A glutamate sits on a helix of this target, a negative charge among the valine, leucines and alanines that make up much of the helical face. Loops from both ends of the chain lie nearby. The protein is a WGR domain-containing protein from Desulfovibrio, possibly just one domain of it, and the binder is a nanobody. Every structure and effect on binding described here comes from computation, with no experiment behind it.

Target: MTYDLPDQSTSGKFWIGEARPEGLMLHWGKQGTSGQQRFIPADKCESNNAVLELEARAAKKLRDGYVLNTTKSSL

Starting nanobody: QVQLVESGGGLVQPRGSLRLSCAASGFVSSISLISWYRQAPGKEREMVSTIFSYSGITNYSDSVKGRFTISRDNAKNTVYLHMNSLKPEDTAVYYCNADLGLSSPWGQGTQVTVSS

Predicted complex (target, then binder):
Amino acid sequence: MTYDLPDQSTSGKFWIGEARPEGLMLHWGKQGTSGQQRFIPADKCESNNAVLELEARAAKKLRDGYVLNTTKSSL
Amino acid sequence: QVQLVESGGGLVQPRGSLRLSCAASGFVSSISLISWYRQAPGKEREMVSTIFSYSGITNYSDSVKGRFTISRDNAKNTVYLHMNSLKPEDTAVYYCNADLGLSSPWGQGTQVTVSS
């Protein structure tokens, strides 16, 4: 499960989270840079669940002014 | 494939209440979150509220916080938007949207009109 949450503010930030069975992969930073990358093993995630950790973090980003990508392919 | 059908819109007086429904059908197990958006005439579509499928965590826009509540009935594959303390500025077509990962289908919309 993957969220791609571009920042709608003027600061030009990106945030990407991908939940995998083994843990949560995060990638974030200034648009146009390589940014920062972090992997959180599942046993370090909330309730040992990368999906729960991803949803909690994505909800916080939405509160901080990031937006959902609703223009994805229908296929 | 997922289809979304909104219902429950109508005409209501200021400070009134209304409940919208977003019924999902098809391959509903692939839905990661459902959102309510609204679009008033001459304005851009704006996010109103979201609910995450796994955790149930909710988010609200500042304009509706404390007045609207999003909830889910998994047995019916339906998401509700409970709207209280309605104002004329809440008048809009309300849409639900589902995030399936690779696609984000929309419903057809339901009109909410709050008389001035």

Residues are numbered sequentially along each chain, without an antibody numbering scheme. Each trial edits the baseline, the best design so far. At first that is the starting nanobody, which has no reliably modelled position on the target.

The first trial changes phenylalanine 52 to leucine in the binder's CDR2 loop, and it underperforms in silico. A branched side chain replaces the aromatic ring, but neither design docks convincingly, so there are no contacts to explain the difference.

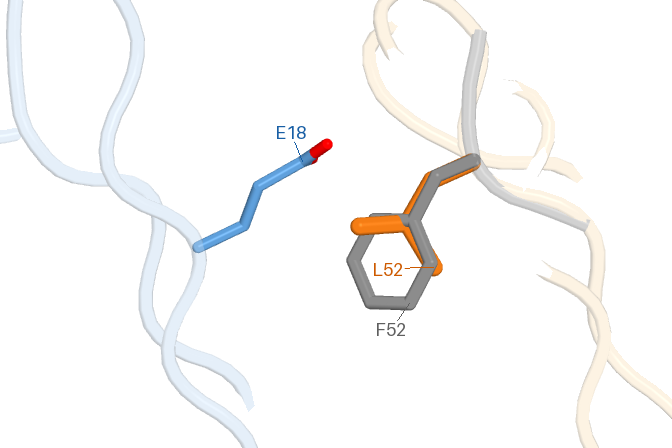
Phenylalanine 52 to leucine near target Glu18, with the old binder laid onto the new pose, the old side chain gray, the new one orange and target residues blue. Only one of the repeated predictions is pictured each time, with dashes for its possible hydrogen bonds; a bond that most other predictions lack is treated as absent in the text.

Threonine 50 to methionine, also in CDR2, is predicted to be harmful. The longer, greasier side chain leaves the binder's placement unresolved, and the cause of the decline is unclear.

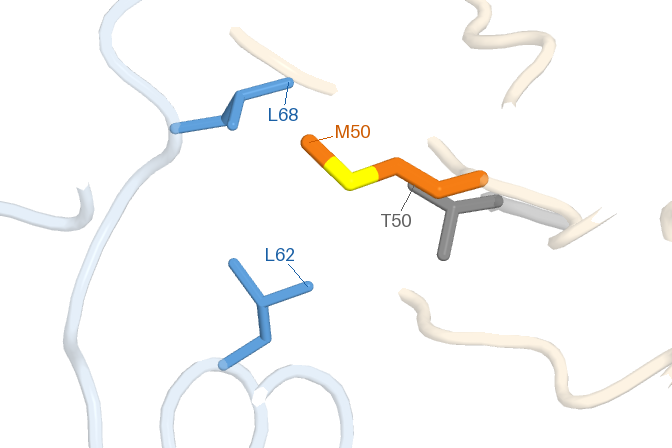
Threonine 50 to methionine, with target Leu62 and Leu68.

With serine 55 to asparagine, predicted affinity decreases. Exchanging this CDR2 hydroxyl for an amide again yields no dependable complex to interpret.

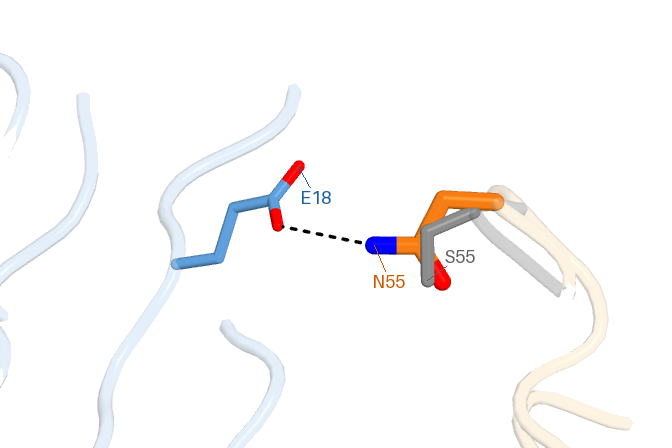
Serine 55 to asparagine near target Glu18, with the old binder laid onto the new pose.

Next door, tyrosine 54 to arginine makes the modelled interface improve greatly. The binder now has a credible pose, with Arg54 lying against the target's Val51 and Glu55 and hydrogen bonding to Glu55 through its own backbone. Arginine's long stem can cover a hydrophobic residue, and its charge plausibly suits the acidic neighbour, although no salt bridge appears. This design becomes the baseline.

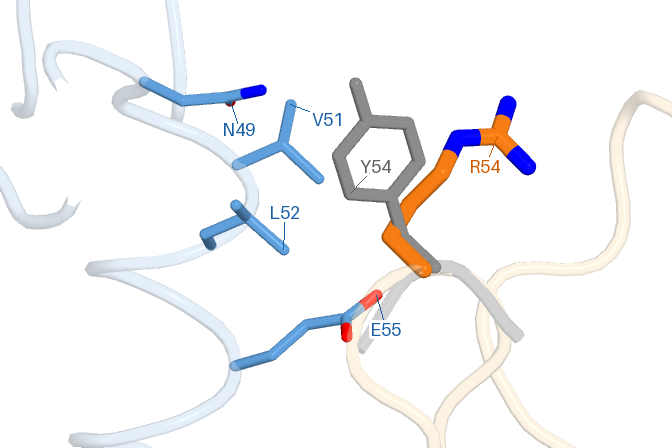
Tyrosine 54 to arginine, with target Asn49, Val51, Leu52 and Glu55.

In CDR3, serine 104 to glycine sharply decreases predicted affinity. The serine hydrogen bonds to the backbone of target Asn69 and rests against Thr70 and Lys72. Glycine removes the side chain and may loosen the loop, either of which could explain why the pose becomes uncertain.

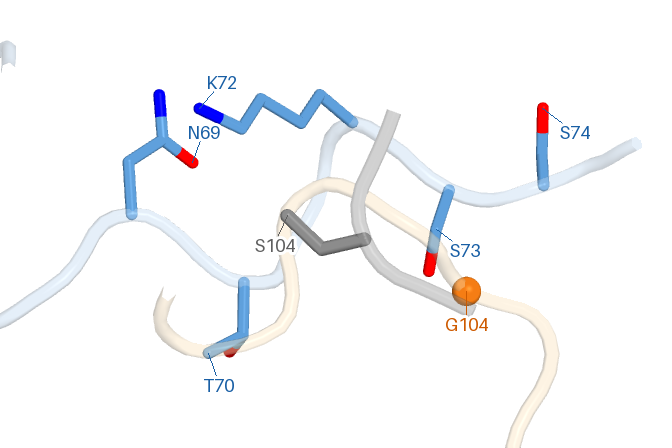
Serine 104 to glycine, overlaid on the baseline pose beside target Asn69, Thr70 and Lys72.

Serine 32 to leucine, in CDR1, underperforms badly in silico. Ser32 touches the target's Met1 and Tyr3, bonding to Tyr3 through both backbone and hydroxyl. With leucine there is no convincing complex, suggesting that this spot calls for a side chain able to hydrogen bond.

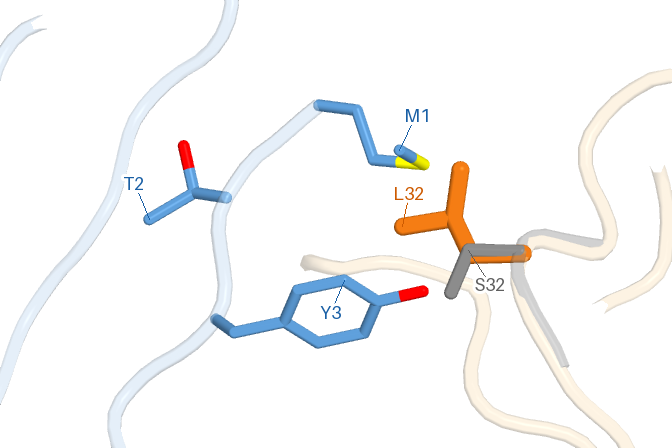
Serine 32 to leucine, overlaid on the baseline pose beside target Met1, Thr2 and Tyr3.

The next trial pairs phenylalanine 52 to proline with arginine 54 to lysine, and the modelled interface deteriorates severely. In the baseline, Phe52 spreads across target Tyr3, Glu55, Ala58, Ala59 and Leu62, while Arg54 covers Val51 and Glu55. Proline sacrifices the ring and constrains the backbone, and lysine keeps the charge but lacks arginine's flat tip. Either could account for the lost pose.

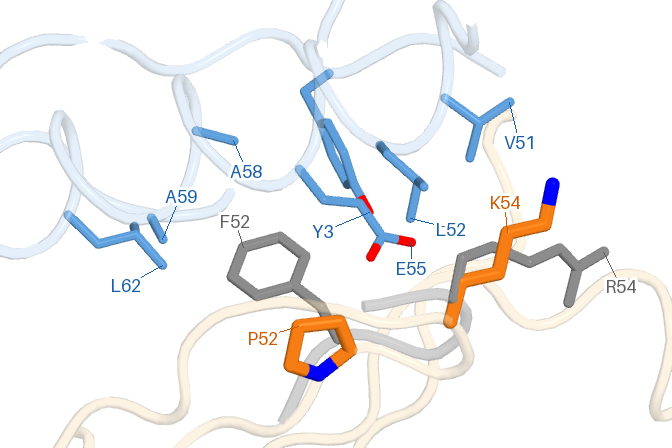
Phenylalanine 52 to proline and arginine 54 to lysine, overlaid on the baseline pose beside target Tyr3, Val51, Glu55, Ala58, Ala59 and Leu62.

Asparagine 59 to lysine, at the end of CDR2, is predicted to be very harmful. The asparagine hydrogen bonds to the backbone of target Ala59 and leans on Leu62, whereas the variant has no settled position. The target's Lys60, Lys61 and Arg63 are close by, so another positive charge is probably unwelcome.

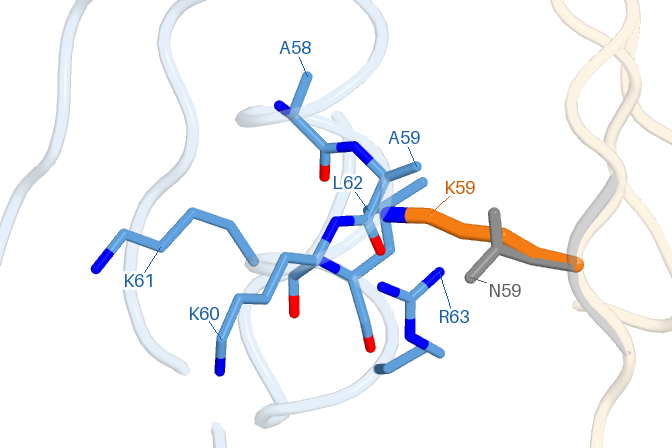
Asparagine 59 to lysine, overlaid on the baseline pose beside target Ala59, Lys60, Lys61, Leu62 and Arg63.

Predicted affinity also decreases steeply with serine 35 to phenylalanine in CDR1. The serine only grazes target Leu68. A ring might seem a natural partner for that leucine, but the docking becomes unreliable, perhaps because there is too little room.

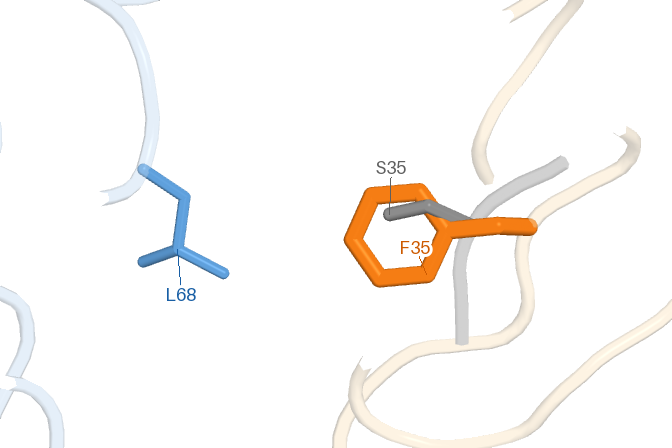
Serine 35 to phenylalanine, with target Leu68.

Glycine 101 to glutamine and leucine 102 to glycine together underperform by a wide margin in silico. The backbone of Gly101 hydrogen bonds to target Lys72, which Leu102 just brushes. Moving the glycine along may reshape CDR3 and cost the binder its pose, though the two effects cannot be separated.

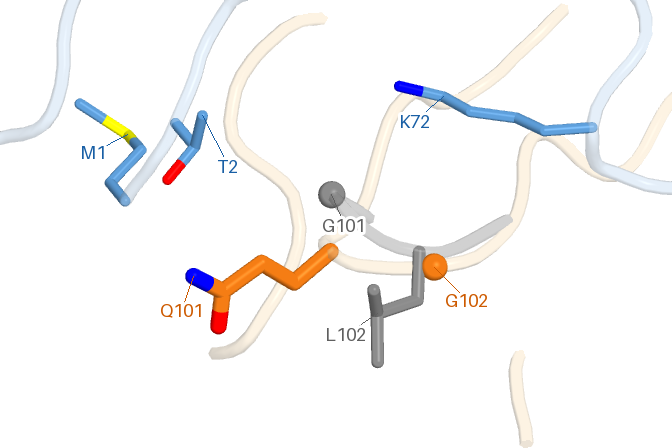
Glycine 101 to glutamine and leucine 102 to glycine, overlaid on the baseline pose beside target Met1, Thr2 and Lys72.

When leucine 33 to aspartate is combined with serine 103 to aspartate, the modelled interface deteriorates drastically and no clear pose remains. Leu33 in CDR1 nestles against target Tyr3 and Leu68, while Ser103 in CDR3 only skims Lys72 and Ser73. Putting a charge into the hydrophobic contact seems the likelier problem, but neither edit is tested alone.

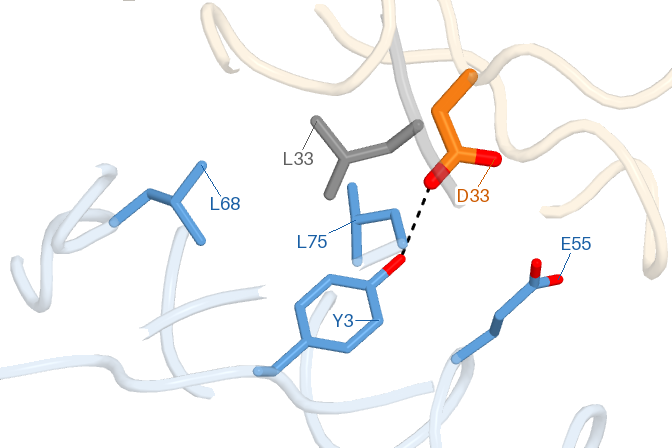
Leucine 33 to aspartate, with target Tyr3, Glu55, Leu68 and Leu75.

Serine 55 to tryptophan is predicted to do considerable harm. The binder's Ser55 fits against the target's Glu55, hydrogen bonding to it with both backbone and hydroxyl. Tryptophan leaves the complex ill defined. Given the earlier asparagine result, this position appears to prefer a small hydroxyl.

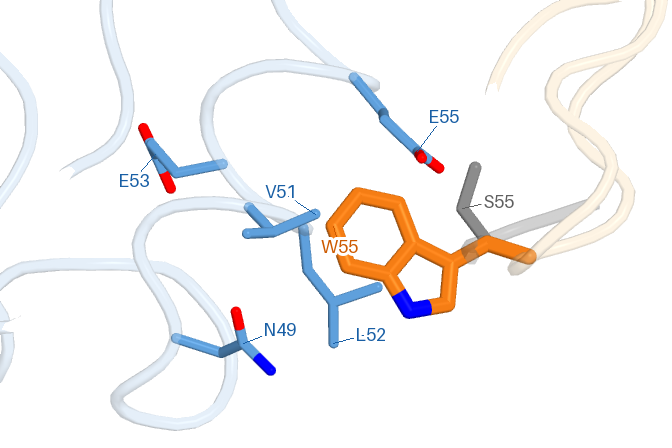
Serine 55 to tryptophan, overlaid on the baseline pose beside target Val51, Leu52 and Glu55.

Phenylalanine 52 to tyrosine brings a large decrease in predicted affinity. One added hydroxyl is enough to unsettle the pose, possibly because it fits poorly in the largely nonpolar patch around target Ala58, Ala59 and Leu62. No replacement tried here matches phenylalanine.

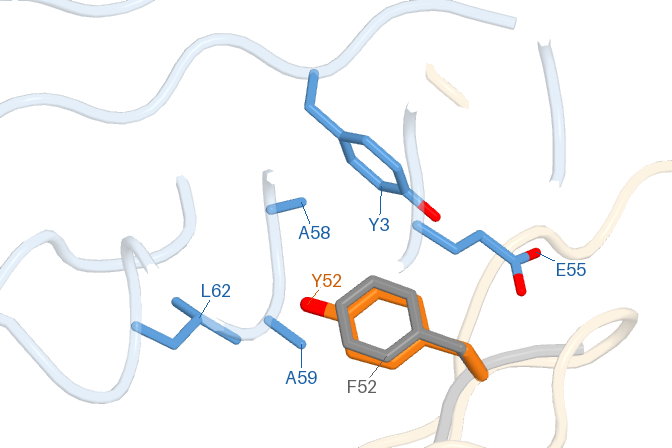
Phenylalanine 52 to tyrosine, overlaid on the baseline pose beside target Tyr3, Glu55, Ala58, Ala59 and Leu62.

Serine 32 to arginine, together with asparagine 59 to tyrosine, strongly outperforms the baseline in silico. Arg32 still touches target Tyr3, but trades serine's hydrogen bonds there, and its Met1 contact, for a salt bridge with Asp4 and a hydrogen bond to that residue's backbone. Tyr59 gives up the bond to target Ala59 and lies along Leu62 and Arg63. Both offer something the earlier substitutions lack: a polar tip at 32 and an uncharged ring at 59.

Other contacts shift too. The binder's Leu33 and Phe52 leave Tyr3 and pick up Pro6 and Leu5 respectively, framework Met47 reaches Leu68, and Ile57 loses Ala59. Neither edit can be credited alone, and both enter the baseline.

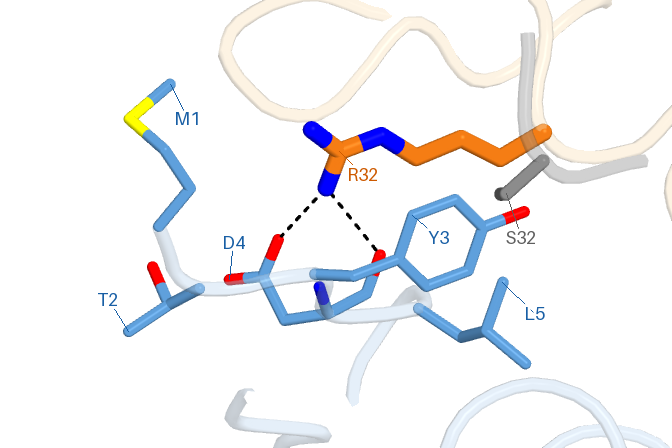
Serine 32 to arginine, with target Met1, Thr2, Tyr3, Asp4 and Leu5.

With aspartate 99 to tyrosine in CDR3, predicted affinity increases. The aspartate touches target Pro6 and forms a salt bridge with Lys72, while the tyrosine lies across Asp4, Leu5 and Pro6 and hydrogen bonds to Asp4. The salt bridge disappears, as do the binder's Gly101 bond to Lys72 and Thr50 contact with Leu62. Broader coverage of the target's N-terminal loop apparently outweighs these losses, and the edit is kept.

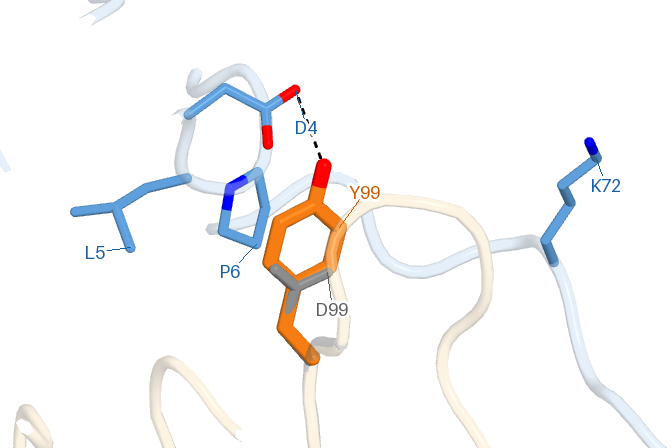
Aspartate 99 to tyrosine, with target Asp4, Leu5, Pro6 and Lys72.

Serine 103 to tyrosine is predicted to be harmless but no real help. Either side chain makes only glancing contact with target Ser74, so the ring seems to find little to hold. The baseline keeps its serine.

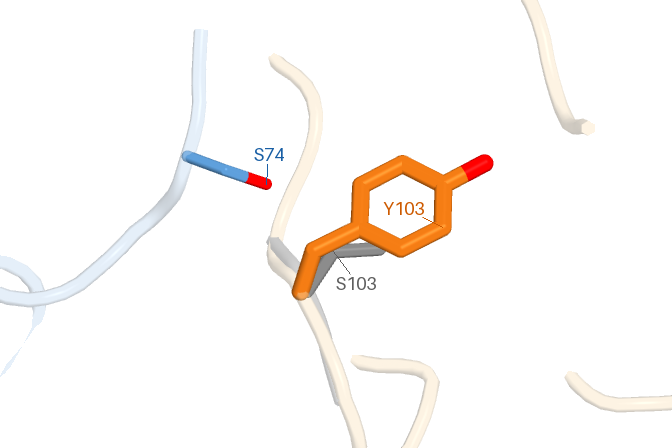
Serine 103 to tyrosine, with target Ser74.

The best design overall therefore carries Arg32, Arg54, Tyr59 and Tyr99. It has a confidently modelled interface and far outperforms the starting nanobody in silico.

Final nanobody: QVQLVESGGGLVQPRGSLRLSCAASGFVSSIRLISWYRQAPGKEREMVSTIFSRSGITYYSDSVKGRFTISRDNAKNTVYLHMNSLKPEDTAVYYCNAYLGLSSPWGQGTQVTVSS

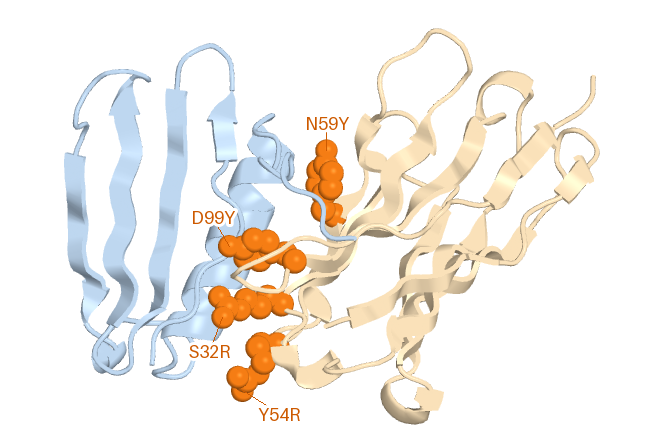
The final complex, with the target pale blue, the binder pale orange and side chains that differ from the start as orange spheres.

On this target, the predictions favor a binder that spans the helix and the N-terminal loop. Along the helix, they favor arginine at binder position 54 and a small hydroxyl at 55 to engage Glu55, phenylalanine at 52 over the nonpolar patch, and an uncharged residue such as tyrosine at 59 against Leu62 and Arg63. On the loop, they favor arginine at 32 to pair with Asp4 and tyrosine at 99 to cover Asp4 through Pro6, though the residues at 32 and 59 are supported only as a pair. The binder's Leu33 and Met47 add hydrophobic contact with target Leu68.

The same predictions argue against bulk at 35 or 55, a hydroxyl on the ring at 52, leucine at 32, lysine at 59 and glycine at 104. More tentatively, they discourage a charge at 33 and moving the glycine at 101.